Engineer: The target is bacterial peptide methionine sulfoxide reductase MsrA, which repairs oxidized methionine. The site spans several helices and neighbouring loops.

Target sequence: MEKEAIFAGGCFWCIEAAFVDMEGVLEVTSGYTDHYEAVKVVYDPDKVAYEKLLERFWQQIDPTDPNGQFADVGPQYRTAIFYADDAQKRAAEKSRDELDRSGKFEEPIVTEILPVGEFYPAEDYHQEYYRKNPTHYKLYKAGSGREGYIKKTWGKD

Starting minibinder: QTFSKEEIKEMIKEAVRQTLEEMPDVNPEEVDEILEIVVEVAEEVPEDDSFEELVQKILERAGNDPDLARVVKAFAVNAMRKMAEEELANQ

The predicted pose of the binder on its target:
Amino acid sequence: MEKEAIFAGGCFWCIEAAFVDMEGVLEVTSGYTDHYEAVKVVYDPDKVAYEKLLERFWQQIDPTDPNGQFADVGPQYRTAIFYADDAQKRAAEKSRDELDRSGKFEEPIVTEILPVGEFYPAEDYHQEYYRKNPTHYKLYKAGSGREGYIKKTWGKD
Amino acid sequence: QTFSKEEIKEMIKEAVRQTLEEMPDVNPEEVDEILEIVVEVAEEVPEDDSFEELVQKILERAGNDPDLARVVKAFAVNAMRKMAEEELANQ
């Protein structure tokens, strides 16, 4: 029984790449929902829990930035979790509350938790960008500051 | 609140250099192409604070290649953010 999870974390090239290698993730599609850049993750809930997808998502973003993500400024680059049912909503809220209470961030967490709407796949050249254009992808991720942020915030021990 | 052309250029060069040190499988020809455009954009950055002018110059240099434009923009914006952080830390 396949399920879908939708996340907005700024540049969807980076967010797609974050999920593609997780066991139990069957497909990741970059696209748009409610004017956000987002990814749709199709997963097998018997192999990977939604909570593990949430954990991976939080590790990719600056959840305190209300205006975008790293070098991408604009409303389409804001962070959000789009829930498909009450179980996903409760899990997302719990994970955000736990992260906020952890004291990991100096600023409040502003990532939105919104009901899922229509998802529009991006053009084919955006899909699997990390694989099709690996040098550009790596330069973008590093140059934007996302890679350095992840290492600083979530790195070793 | 403005950065000299030389400071912007050096910040961008350093950001790219650090990136290369972390990426052992990088295609050097693609890196050189991107670096040339990033450096050229940095040399043309106005001395005022106009983010919109910076974005416009990036688009002009990248022509019809929106992927290249996005990479160049990422480096330029991040370099400017790092310079602002350094300025704040030195107070």
């Amino acid at each position: 029984m396949e399920k879908e999870a939708i996340f907005a974390g700024g540049c969807f090239w980076c967010i797609e790449a974050a999920f593609v290698d997780m066991e139990g993730v069957l497909e990741v599609t970059s696209g748009y929902t409610d004017h956000y850049e987002a990814v749709k993750v199709v997963y097998d809930p018997d192999k990977v829990a939604y909570e593990k997808l949430l954990e991976r998502f939080w590790q990719q973003i600056d959840p305190t930035d209300p205006n975008g993500q790293f070098a991408d400024v604009g409303p389409q680059y804001r962070t959000a979790i789009f829930y498909a049912d009450d179980a996903q909503k409760r899990a997302a809220e719990k994970s955000r509350d736990e992260l906020d209470r952890s004291g990991k961030f100096e600023e409040p967490i502003v990532t939105e938790i919104l009901p899922v709407g229509e998802f529009y796949p991006a053009e084919d050249y955006h899909q699997e960008y990390y694989r099709k254009n690996p040098t550009h992808y790596k330069l973008y991720k590093a140059g934007s500051g996302r890679e350095g942020y992840i290492k600083k915030t979530w790195g070793k021990d | 609140q403005t950065f000299s052309k030389e400071e912007i250029k050096e910040m961008i060069k350093e950001a790219v250099r650090q990136t290369l040190e972390e990426m052992p499988d990088v295609n050097p020809e693609e890196v050189d192409e991107i670096l040339e455009i990033v450096v050229e954009v940095a040399e043309e950055v106005p001395e005022d604070d106009s983010f919109e002018e910076l974005v416009q110059k990036i688009l002009e240099r990248a022509g019809n290649d929106p992927d290249l434009a996005r990479v160049v923009k990422a480096f330029a914006v991040n370099a400017m953010r790092k310079m602002a952080e350094e300025e704040l830390a030195n107070q």

Analyst: Every structure here is a computed model, and every binding outcome is a prediction from those models, not a measurement.

Engineer: The starting binder has no reliable placement, so its contacts are unknown. I only have budget for variants that improve binding. Do binder mutations V31->T in helix 2 and F51->Y in helix 3 qualify?

Analyst: They qualify; predicted binding goes up, making this the working design. Binder Y51 grazes target V73, while T31 makes no consistent contact. That hardly explains the gain, and neither mutation can be credited alone.

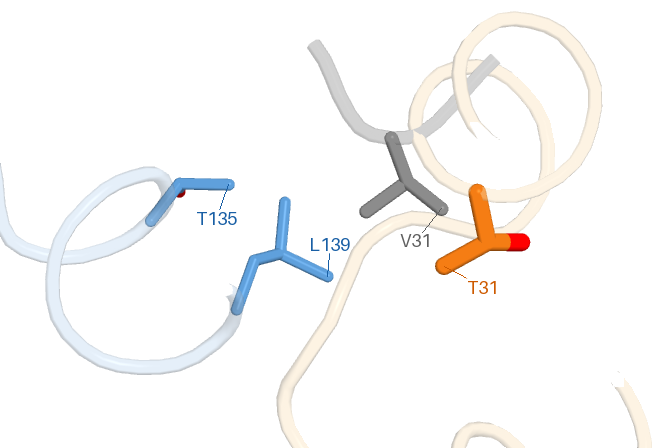
V31->T near target T135 and L139, with the old side chain gray, the new one orange and target residues blue. These views use one predicted model apiece and draw its polar contacts as dashes; some don't hold up in repeat predictions, and the text doesn't count them.

Engineer: Binder loop residue M23 rests against target K138, L139 and A142. Does M23->H weaken the interaction?

Analyst: No, the modelled interaction tightens greatly, and H23 stays. It still touches target K138 and hydrogen bonds to target E147, which suggests this charged patch suits a polar side chain. Binder E22 also gains a salt bridge to target K151, despite approaching the like-charged E147.

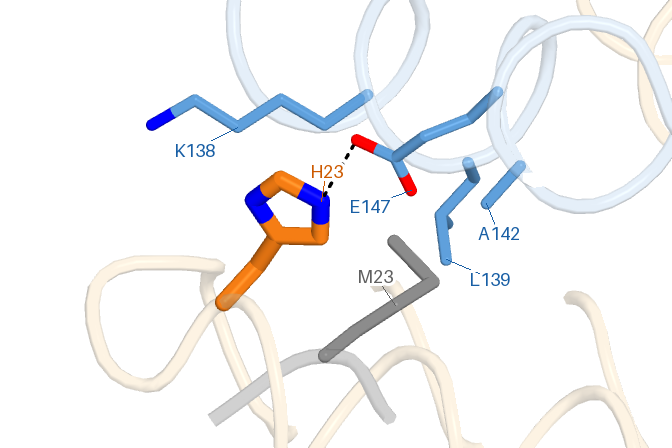
M23->H with target K138, L139, A142 and E147.

Engineer: That E22 is in helix 1, and binder I34 in helix 2 brushes target H136 and L139. Categorise E22->L with I34->K: affinity-enhancing, reducing or neutral.

Analyst: Strongly affinity-reducing in the prediction, with no dependable placement left. Leucine cannot form the salt bridge, and lysine puts a charge beside hydrophobic target L139. Either could be responsible.

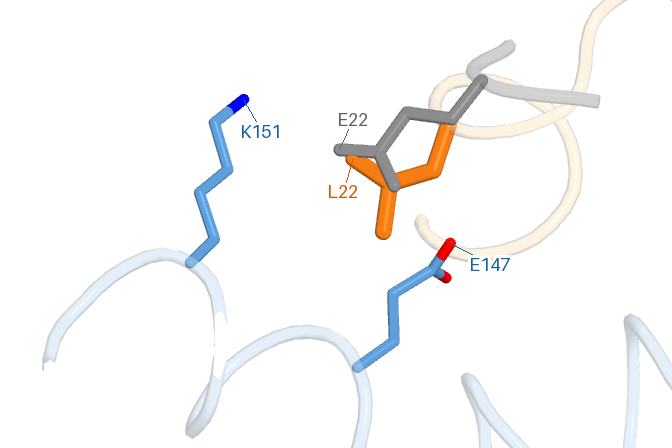
E22->L with target E147 and K151.

Engineer: In binder helix 4, A74 sits against target Y140 and S144, while N78 touches S144 and hydrogen bonds to the target's G143 backbone. Do A74->K and N78->G make the binder stick better?

Analyst: No, predicted binding is far worse, and the complex becomes uncertain. Lysine probably crowds a tight space, while glycine gives up the hydrogen bond and may loosen the helix.

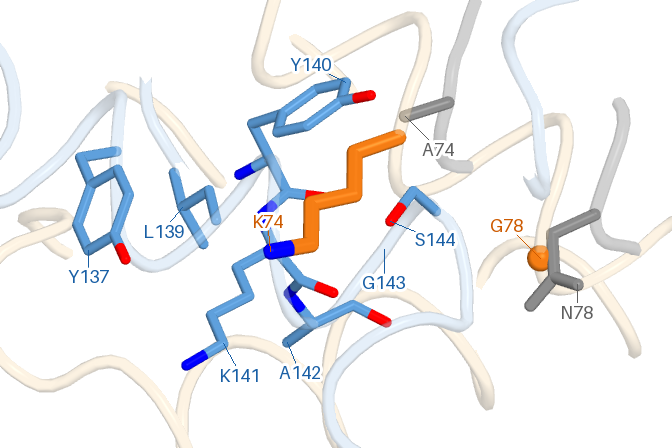
A74->K and N78->G, laid onto the earlier design's pose, with target residues including Y140, G143 and S144.

Engineer: At those same positions, is the A74->R and N78->M variant going to bind worse?

Analyst: Yes, far worse in the model, again without a credible placement. Methionine suits helices but cannot donate asparagine's hydrogen bond, and arginine is bulky. Their effects cannot be separated here.

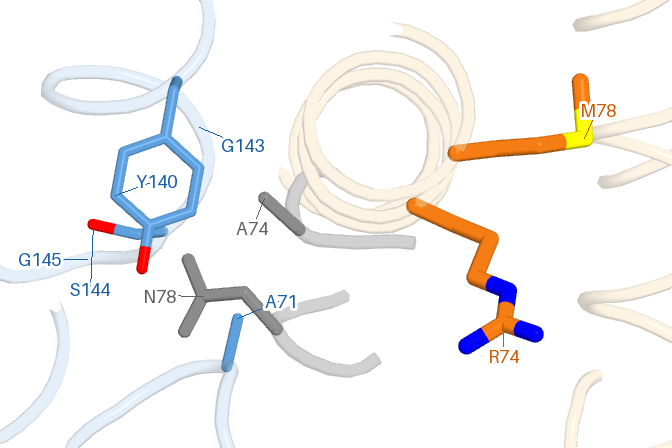
A74->R and N78->M with target Y140, G143 and S144.

Engineer: Does A74->S alone, against target Y140 and S144, earn a place in my budget?

Analyst: It doesn't; predicted binding goes down. Serine keeps both contacts and adds target G143. Its hydroxyl may be partly buried without a hydrogen-bond partner, suggesting this position prefers something nonpolar as well as small.

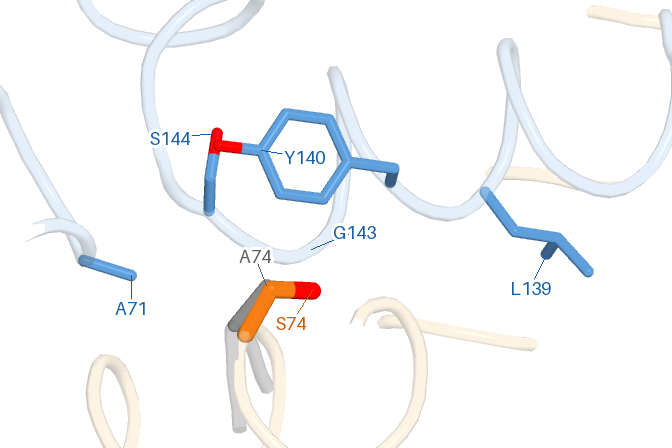
A74->S with target Y140, G143 and S144.

Engineer: Does pairing I34->V, beside target H136 and L139, with A74->R, facing target Y140 and S144, weaken the interaction?

Analyst: Yes, it is predicted to weaken sharply, leaving no trustworthy arrangement. Crowding at binder position 74 is the likely cause, as both earlier variants with a long, charged residue there fare similarly.

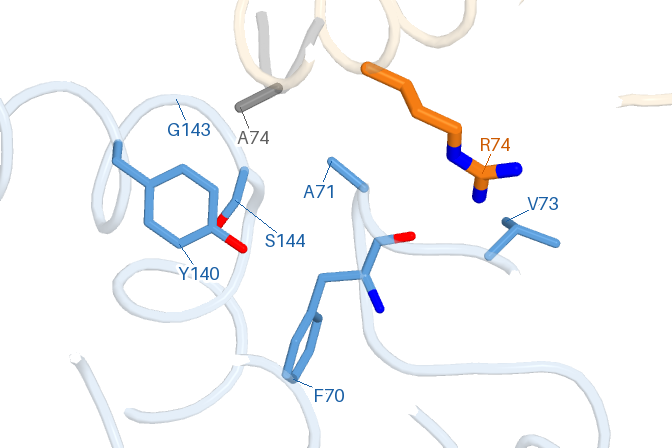
A74->R with target A71, Y140, G143 and S144.

Engineer: Also in binder helix 4, D67 touches and hydrogen bonds to target Y125 and Y129, and K73 forms a salt bridge with target D72. How would you categorise D67->T with K73->L?

Analyst: Affinity-reducing, by prediction. Binder T67 lies against target W13, Y125 and Y129 without the hydrogen bonds, and L73 has no lasting contact. The lost polar interactions may outweigh the new packing, though neither mutation is isolated.

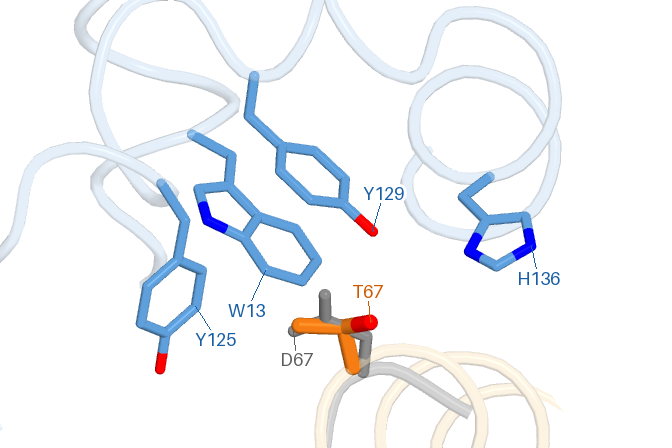
D67->T with target W13, Y125, Y129 and H136.

Engineer: Binder loop residue V26 touches target T135 and K138. In your view, does V26->L make the binder stick better?

Analyst: Yes, it improves predicted binding and joins the working design. Leucine keeps both contacts, while binder I34 settles against target H136 and binder L35 against target L139. The larger side chain may seat this region better, although binder N27 loses a backbone hydrogen bond to target T135 and binder K73 loses its salt bridge.

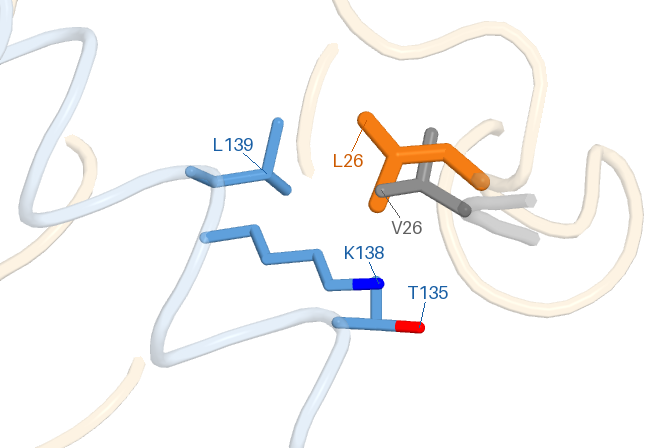
V26->L with target T135, K138 and L139.

Engineer: Binder E30, in helix 2, touches and hydrogen bonds to target T135. Binder D67 still bonds to both tyrosines and now touches target H136. Will E30->R with D67->P bind worse?

Analyst: Yes, it is expected to bind far worse, with no convincing placement. Proline cannot make aspartate's side-chain hydrogen bonds and may distort the backbone, while arginine reverses a charge. Either might do the damage.

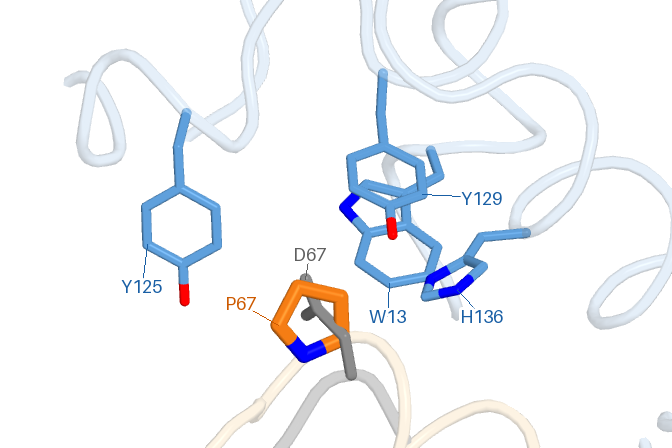
D67->P with target W13, Y125, Y129 and H136.

Engineer: Is E30->Q, at that same contact with target T135, worth my budget?

Analyst: It isn't; computed binding drops. Glutamine still touches target T135 but hydrogen bonds to H136 instead, and binder A74 loses a contact with target G143. Glutamate's bond to T135, or its charge, seems to matter.

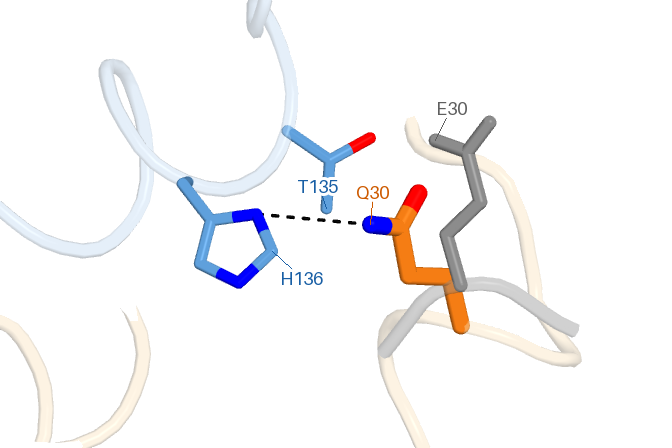
E30->Q with target T135 and H136.

Engineer: Binder V55, in helix 3, has no regular target contact, and R81, in helix 4, leans on target F70. Do V55->A and R81->Q weaken the interaction?

Analyst: No, the predicted interaction is essentially unaffected, so the working design stands. Binder Q81 hydrogen bonds to the target's F70 backbone and binder T31 reaches target L139, but binder L26 leaves target T135. These changes may offset each other.

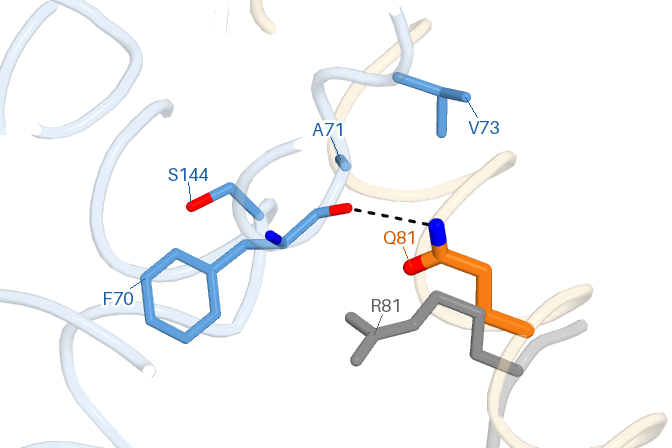
R81->Q with target F70, A71, V73 and S144.

Engineer: Binder A15, in helix 1, has no stable contact, D67 bonds to target Y125 and Y129, and R81 touches target F70. Categorise A15->I, D67->L and R81->Q together.

Analyst: Affinity-enhancing in the model, and all three are kept. Binder I15 grazes target G143, L67 nestles against target W13 and Y125, and Q81 bonds to the target's F70 backbone. Binder L26 and T31 also reach target L139, though some contacts go, including binder D25's salt bridge to target K138. Leucine may cover the aromatic patch well enough to repay the lost hydrogen bonds, where smaller threonine may not, but no mutation earns sole credit.

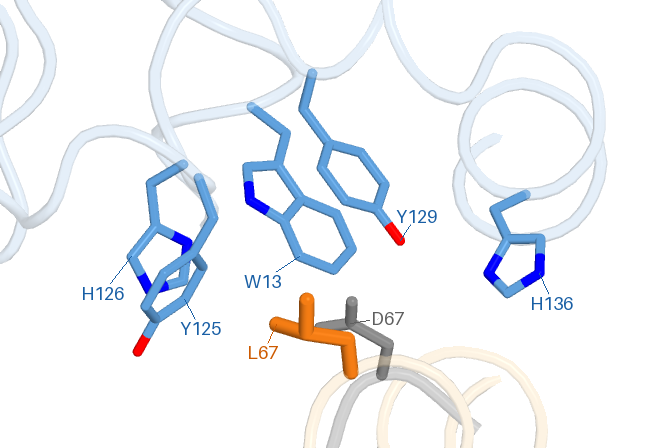
D67->L with target W13, Y125, H126, Y129 and H136.

Engineer: Binder L26 now lies against target K138 and L139. Would L26->G help the binder stick?

Analyst: No, it makes predicted binding much worse. Glycine only skims target K138. Removing the side chain probably costs hydrophobic packing and leaves the loop more flexible.

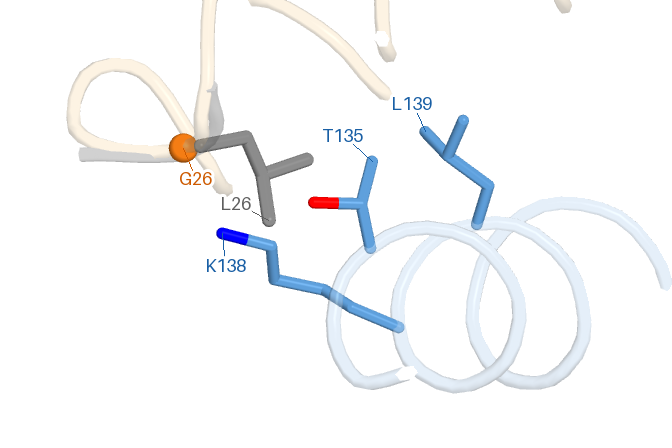
L26->G with target T135, K138 and L139.

Engineer: Binder I34 contacts target H136 and L139, while A76, in helix 4, has no persistent target contact. Is I34->V with A76->V going to bind worse?

Analyst: No, better by prediction, and both are carried forward. Binder V34 keeps only target L139, and V76 still has no steady partner on the target. Binder L26 and N27 return to target T135, with N27's backbone hydrogen bond restored. Repacking within the binder may reposition that loop, but the mutated residues' own contacts don't explain the gain.

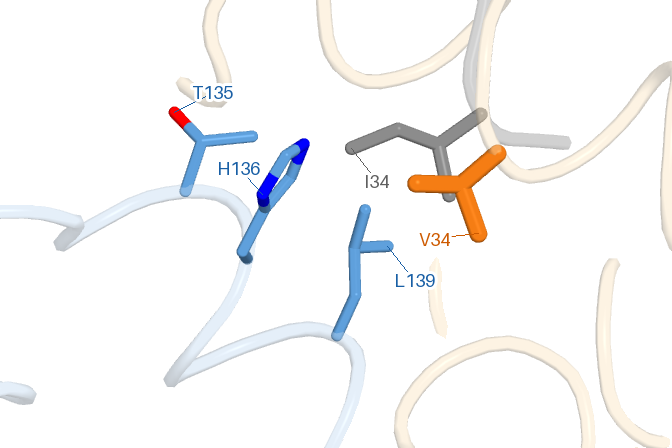
I34->V with target T135, H136 and L139.

Engineer: Which design is best overall?

Analyst: The current working design, carrying A15->I, M23->H, V26->L, V31->T, I34->V, F51->Y, D67->L, A76->V and R81->Q. It is predicted to bind far better than the start, with a confidently modelled interface.

Final sequence: QTFSKEEIKEMIKEIVRQTLEEHPDLNPEETDEVLEIVVEVAEEVPEDDSYEELVQKILERAGNDPLLARVVKAFVVNAMQKMAEEELANQ

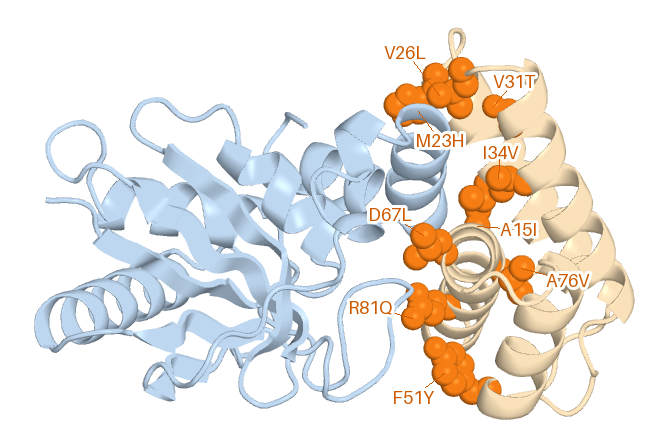
The whole final complex, with the target pale blue, the binder pale orange and side chains that differ from the start as orange spheres.

Engineer: What does this target want from a binder?

Analyst: The predictions favor two contact regions. In binder helix 4, hydrophobic L67 meets target W13 and Y125, positive R70 pairs with target E37 and D72, and small, nonpolar A74 fits against target Y140 and S144. The amides of binder N78 and Q81 bond to the target backbone at G143 and F70.

Around the binder's first loop, they favor L26, T31 and V34 covering target L139, edged by polar pairings: binder E22 with target K151, H23 with target E147, and E30 with target T135. Some of these preferences, such as R70, rest on modelled contacts alone.

The predictions argue against serine at binder position 74, glycine at 26 and glutamine at 30. With less certainty, because the mutations come in pairs, they also disfavor long, charged residues at 74 or 34, proline at 67, and removing the polar groups at 22 or 78.